# A nanobody against a PilZ domain

Our starting design is a nanobody that rests all three of its binding loops, the CDRs, on a PilZ domain-containing protein from Polyangiaceae. Binding is judged here by computation, so every structure and outcome is a prediction rather than a measurement.

The target: MRDHRKHPRKQIELSIAFRIGDGPRVDAICRDLSLGGMFIETSSPAPFGATVEVLLSLQGLKQVAVIPSVVRWTTPEGMGVQFGMMGARETYALTQLLGSL

The starting binder: QVQLVESGGGLVQAGGSLRLSCAASGYTFRIASMGWYRQAPGKERELVAGINSYDGSTYYADSVKGRFTISRDNAKNTVYLQMNSLKPEDTAVYYCAALLRGGSDFDYWGQGTQVTVSS

We number both chains sequentially, with no antibody scheme. In CDR1, Ala32 rests on the target's Trp73, while Ser33 meets its Phe48 and hydrogen bonds to its Arg72 backbone. In CDR2, Asn52 hydrogen bonds to the backbone and side chain of the target's Thr74. Asn52, Ser57 and Tyr59 gather around the target's Phe48, and Tyr54 covers its Thr75 and Pro76. In CDR3, Leu99 lies against the target's Arg72 and Trp73, and the Gly102 backbone hydrogen bonds to its Arg9.

Each design is compared with its parent, the best design up to that point.

## The target's Arg9 and Phe48

Following a change to isoleucine in place of Ser104, this binder is predicted to bind more weakly. The CDR3 serine only skims the target around Arg9, Gly36 and Gly37. Isoleucine presses against that Arg9, but the binder's Leu99 loses the target's Trp73, and its Arg30 approaches the similarly charged target Arg5. A branched hydrocarbon may sit awkwardly in this polar spot. We keep the parent.

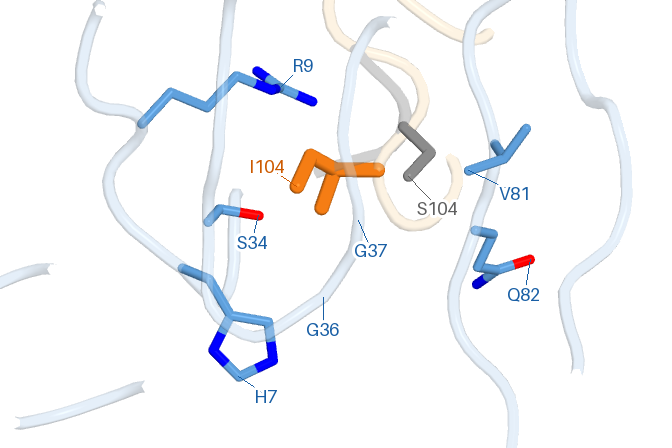
Isoleucine in place of Ser104 near the target's Arg9, Gly36 and Gly37, with the old side chain gray, the new one orange and target residues blue. Here and below, any dashes link polar atoms that lie close in one sampled model; the text counts only contacts that most of the models share.

The likely effect of aspartate in place of Ser33, with glycine in place of Asn52, is that predicted binding gets much weaker. The model no longer places the binder reliably. Both original residues hydrogen bond to the target's strand running from Arg72 to Thr74. Glycine has no side chain to offer, and aspartate may bring a charge too close to backbone oxygens, so either could be responsible.

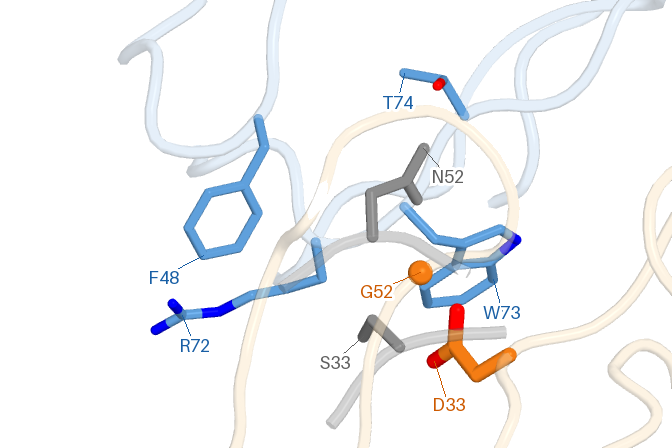
Aspartate in place of Ser33 and glycine in place of Asn52, with the target's Phe48, Arg72 and Thr74.

With aspartate in place of both Thr28 and Asn52, and tyrosine in place of Phe106, this binder is expected to bind far less tightly. Its position is again uncertain. Of these residues, only Asn52 makes steady contact in the parent, so suspicion falls there. Aspartate has nearly the shape of asparagine, but lacks the amide NH₂ that can donate a hydrogen bond.

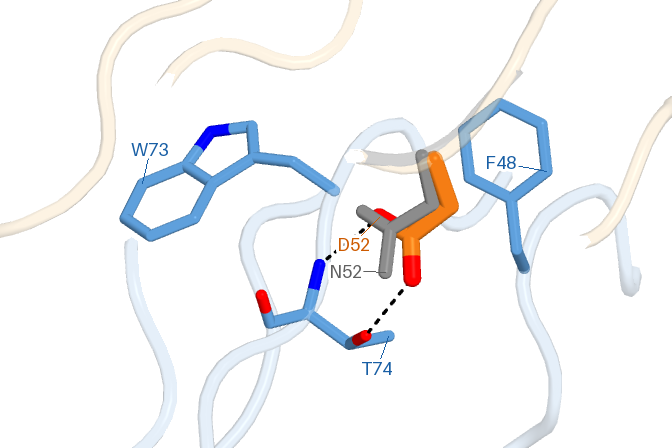
Aspartate in place of Asn52, with the target's Phe48, Trp73 and Thr74.

Next we put arginine in place of Ser57, and predicted affinity falls. Serine nestles against the target's Phe48, whereas arginine hardly reaches the ring, and the binder's Tyr59 also loses the target's Gly49. A long, charged side chain seems a poor fit here. The starting design remains the parent.

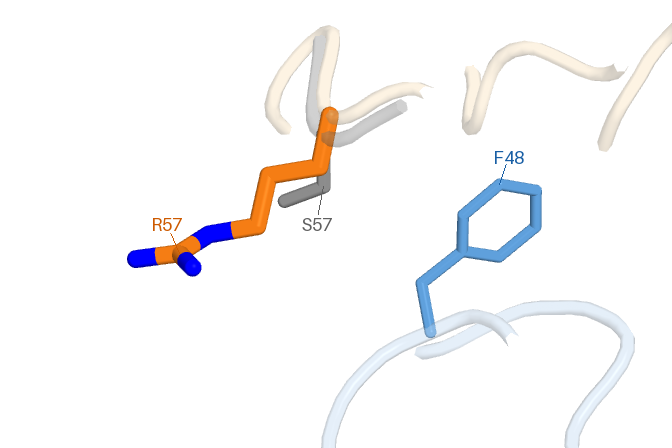
Arginine in place of Ser57 beside the target's Phe48.

## CDR3 and the target's N-terminal segment

Think of serine in place of Gly102 as roughly neutral for predicted binding. The backbone hydrogen bond to the target's Arg9 disappears, and serine just brushes that residue and the target's Asp32. Apparently this bond can go at little cost. The change is not carried forward.

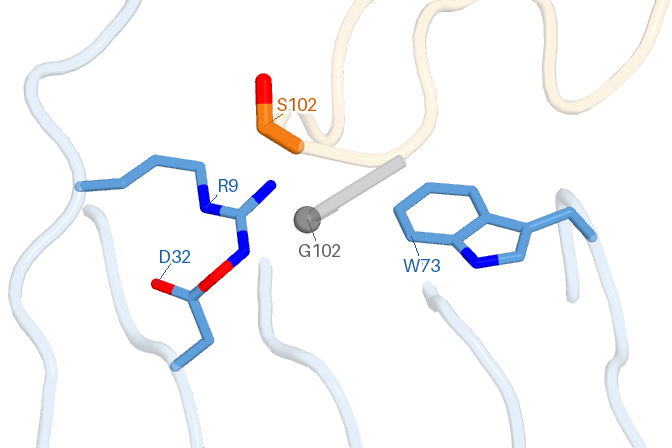
Serine in place of Gly102, with the target's Arg9, Asp32 and Trp73.

It would seem that serine in place of Phe29, isoleucine in place of Leu99 and glutamate in place of Asp105 leave predicted affinity higher. Position 29 has no lasting contact either way, and Ile99 keeps the target's Arg72 while giving up its Trp73. Where aspartate only grazes the target, Glu105 hydrogen bonds to its His7 and lies against its Gly36. Glutamate's extra reach is a plausible explanation, though the changes arrive together. This becomes the parent.

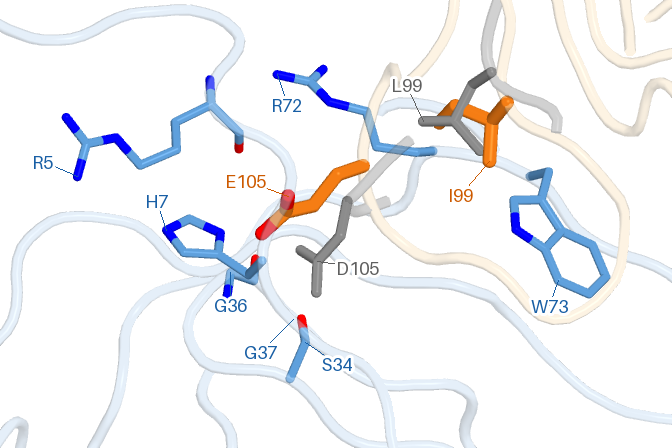
Glutamate in place of Asp105 and isoleucine in place of Leu99, with the target's His7, Gly36, Arg72 and Trp73.

## Along the target's Trp73 strand

With leucine in place of Ser33, aspartate in place of Asn52 and arginine in place of Ser57, the modelled binder binds far more weakly. No dependable arrangement of the complex emerges. All three positions border the target's Phe48. Leucine has no hydroxyl for bonding to the target's Arg72 backbone, aspartate lacks the amide, and this arginine is unfavorable even alone, so the blame may be shared.

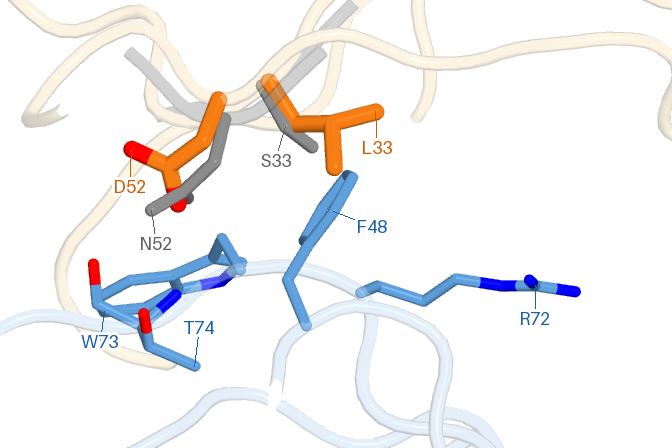
Leucine in place of Ser33 and aspartate in place of Asn52, laid onto the parent's pose beside the target's Phe48, Arg72 and Thr74.

The likely effect of phenylalanine in place of Ile51 and methionine in place of Gly103 is that predicted binding weakens. Position 51 only skirts the target's Phe48, before and after. Met103 retains the backbone hydrogen bond that glycine makes to the target's Trp73 in this parent, and adds contact with its Arg9. The contacts don't explain the decline, and the parent stays.

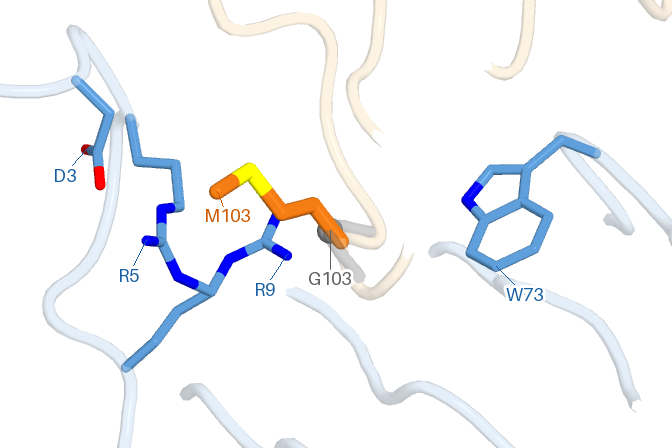
Methionine in place of Gly103, with the target's Arg5, Arg9 and Trp73.

Given aspartate in place of Asn52, valine in place of Ile99 and arginine in place of Gly103, we expect this binder to bind much less tightly. The model cannot settle on how it docks. Valine shortens the side chain meeting the target's Arg72, and arginine adds positive charge near a basic surface. Losing the Asn52 amide is again a suspect, though not an isolated one.

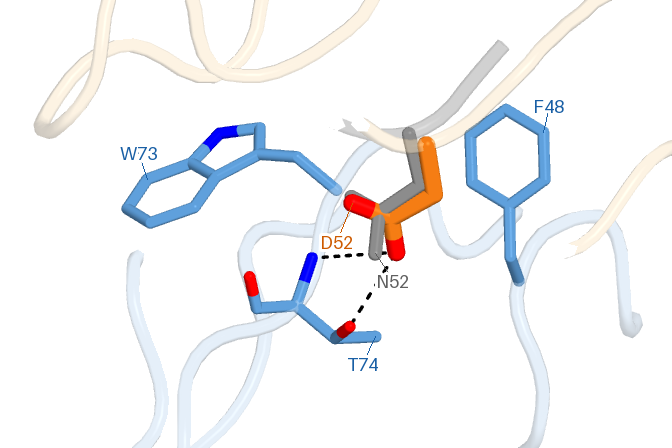
Aspartate in place of Asn52 near the target's Phe48, Trp73 and Thr74.

Now we put leucine in place of both Ala32 and Gly50, with glutamine in place of Tyr54, and computed affinity drops sharply. There is no trustworthy pose to inspect. In the parent, Ala32 touches the target's Trp73 and Gly50 sits just off its Phe48, so leucines could crowd both rings. Glutamine also removes the aromatic cover over the target's Thr75 and Pro76.

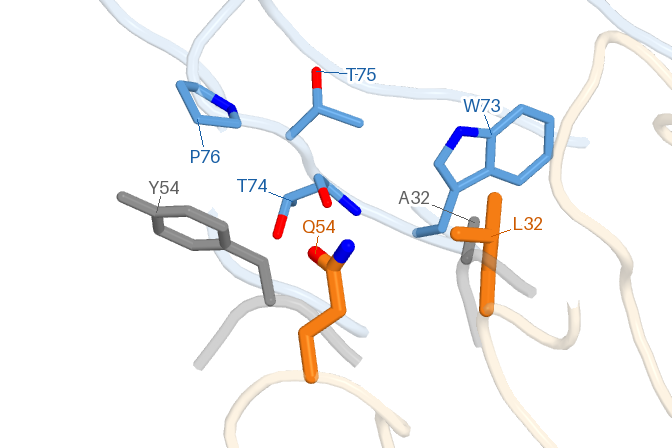
Glutamine in place of Tyr54 and leucine in place of Ala32, with the target's Trp73, Thr75 and Pro76.

Think of histidine in place of Asn52, threonine in place of Tyr54 and asparagine in place of Tyr59 as a large downgrade to predicted binding. The binder's placement is unresolved. Histidine can form hydrogen bonds, but its ring may not match asparagine's geometry at the target's Thr74. CDR2 simultaneously loses the tyrosines facing the target's Pro76 and Phe48. The parent stands.

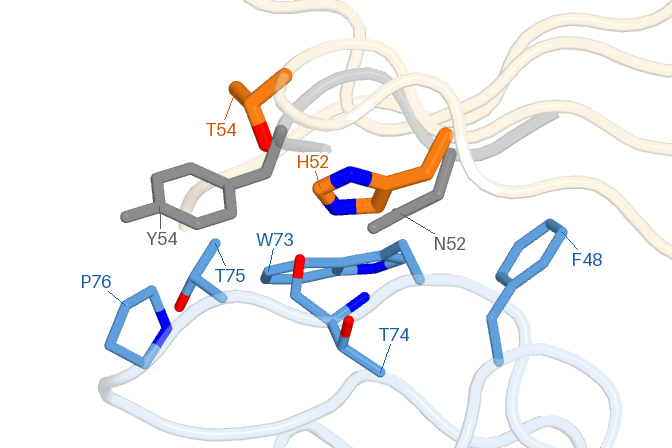
Histidine in place of Asn52 and threonine in place of Tyr54, laid onto the parent's pose beside the target's Phe48, Thr74 and Pro76.

## CDR3 and the edges of the aromatic patch

It would seem that glutamate in place of Ile99, histidine in place of Gly102 and glutamine in place of Ser104 leave predicted affinity lower. Glu99 trades contact with the target's Arg72 for a salt bridge to its Lys6. His102 meets the target's Phe39 and Trp73, while Gln104 leaves its Gly37. The hydrogen bonds from Gly103 to the target's Trp73 and from Glu105 to its His7 are lost. CDR3 appears to shift into an arrangement whose new contacts don't repay the old, and we keep the parent.

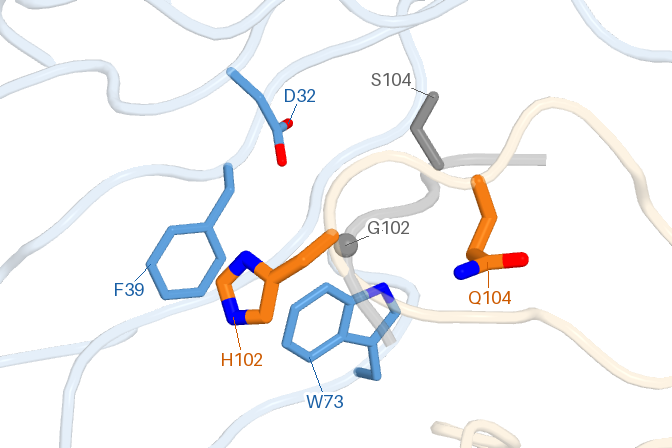
Glutamine in place of Ser104 and histidine in place of Gly102, with the old binder laid onto the new pose near the target's Asp32, Phe39 and Trp73.

With aspartate in place of Tyr59, this binder is predicted to bind more strongly. Aspartate touches the target's Phe48 and Gly49 just as tyrosine does, so the ring is evidently dispensable. Elsewhere, the binder's Asp107 shifts its packing from the target's Lys6 to its Arg5. Negative charge may suit this arginine-rich site, but no new salt bridge appears to confirm that. This is our new parent.

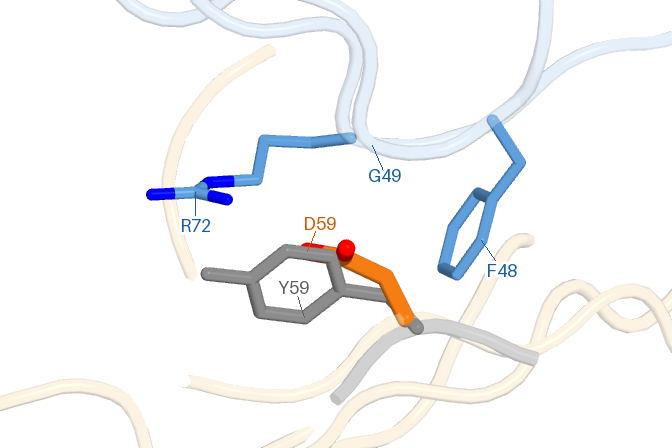
Aspartate in place of Tyr59, with the target's Phe48, Gly49 and Arg72.

The likely effect of valine in place of Met34 and tyrosine in place of Arg101 is that predicted binding strengthens. Position 34 makes no steady contact in either form. Arginine merely brushes the target's Trp73 and Thr75, whereas Tyr101 lies against both. Ser104 gains a hydrogen bond to the target's Arg9 and Glu105 reaches its Gln82, although Asn52 packs less against its Thr74. A flat ring probably suits this surface, but valine could contribute indirectly. Both changes carry forward.

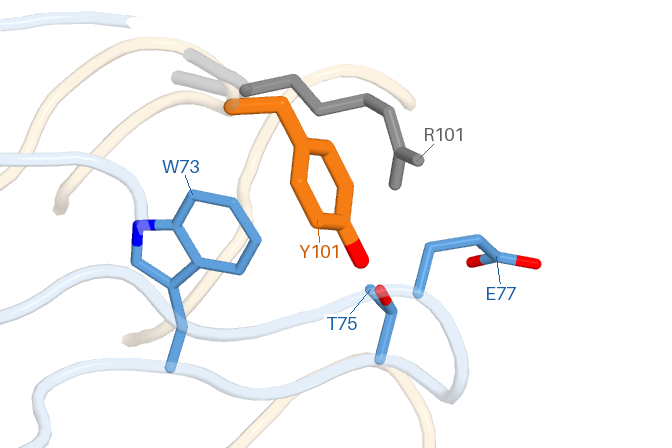
Tyrosine in place of Arg101, with the target's Trp73, Thr75 and Glu77.

With valine in place of Ile51, asparagine in place of Ile99 and histidine in place of Gly102, this binder is expected to bind less tightly. Position 51 stays marginal. Ile99 meets the target's Arg72 and Trp73 in this parent, but asparagine scarcely reaches them, and His102 finds no stable partner. Gly103 loses its bond to the target's Trp73, and Ser104 lets go of its Arg9 and Gly37. The loop seems to loosen, and the parent stays.

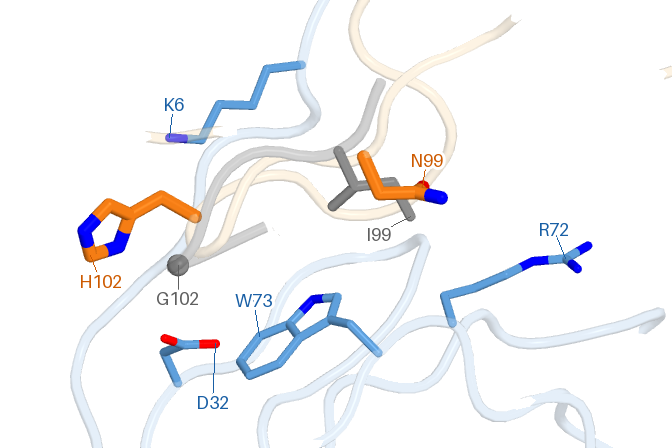
Histidine in place of Gly102 and asparagine in place of Ile99, with the target's Lys6, Arg72 and Trp73.

We again put serine in place of Gly102, now in this parent, and predicted affinity holds about steady. This time the backbone hydrogen bond to the target's Arg9 survives. Ser104 gains a bond to the target's Met38 backbone, while Glu105 loses its contact with the target's Gln82. A small side chain seems tolerable, but we retain glycine.

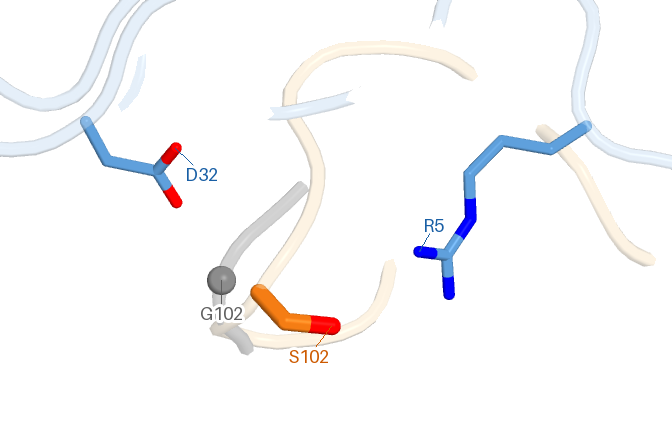
Serine in place of Gly102, with the target's Arg5 and Asp32.

Think of glutamine in place of Ser57, serine in place of Gly103 and aspartate in place of Glu105 as a downgrade to predicted binding. Gln57 still meets the target's Phe48, and Ser103 keeps the backbone bond to its Trp73 while touching its Arg9. Asp105 forms a salt bridge with that arginine but gives up the target's His7, Gly36 and Gln82, and Gly102 loses its bond to the same arginine. This fits the idea that glutamate's length matters, without proving it. The parent stands.

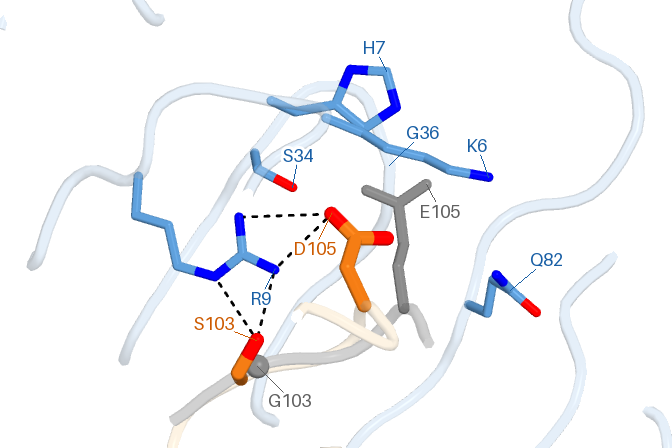
Aspartate in place of Glu105 and serine in place of Gly103, with the target's His7, Arg9, Gly36 and Gln82.

It would seem that threonine in place of Asn52, glycine in place of Tyr101 and leucine in place of Asp107 leave predicted affinity far lower. The model offers no convincing complex. Threonine may be too short to bond with the target's Thr74, and glycine removes the ring against its Trp73. Leucine's side chain cannot replace aspartate's hydrogen bond to the target's Lys6 backbone. None of these changes is kept.

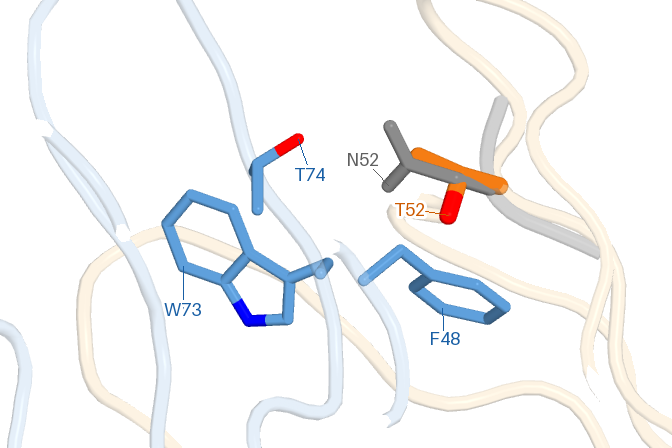
Threonine in place of Asn52, laid onto the parent's pose beside the target's Phe48, Trp73 and Thr74.

## The interface as a whole

The best design carries Ser29, Val34, Asp59, Ile99, Tyr101 and Glu105. It is predicted to bind far better than the start, with a confidently modelled interface.

Its sequence: QVQLVESGGGLVQAGGSLRLSCAASGYTSRIASVGWYRQAPGKERELVAGINSYDGSTDYADSVKGRFTISRDNAKNTVYLQMNSLKPEDTAVYYCAAILYGGSEFDYWGQGTQVTVSS

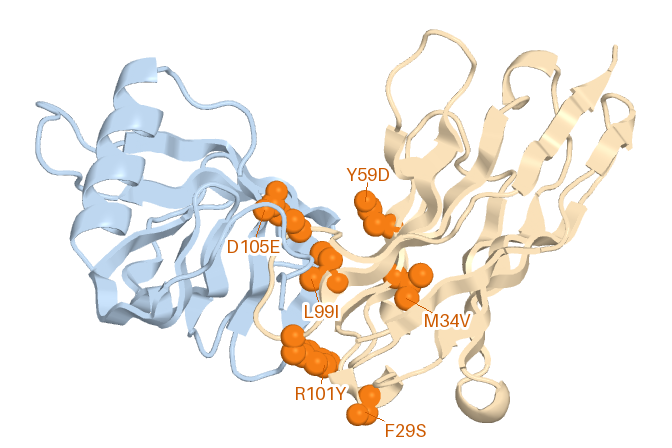
The final complex, with the target pale blue, the binder pale orange and side chains that differ from the start shown as orange spheres.

So what does this target want? Around its Phe48 and its Arg72 to Pro76 stretch, the predictions favor small residues at binder positions 32, 33 and 57, an amide at 52 and a ring at 54. Every design that replaces Asn52 fares far worse, although that change is never made alone. Position 59 does better with aspartate than with tyrosine.

In CDR3, the predictions favor a branched hydrophobic residue at 99 and tyrosine at 101, flanking the target's Trp73. Positions 102 to 104 appear best kept small, with glycine or serine at 102, glycine at 103 and serine at 104. Toward the target's basic N-terminal segment, the favored design offers acids: Glu105 reaching its His7, and Asp107 beside its Arg5 and Lys6.

The predictions argue against arginine at 57 and isoleucine at 104 and, less directly, against polar residues at 99 or bulk at 32, 50, 102 and 103. They also give little reason to chase a new salt bridge at the cost of the hydrogen bonds and packing already in place.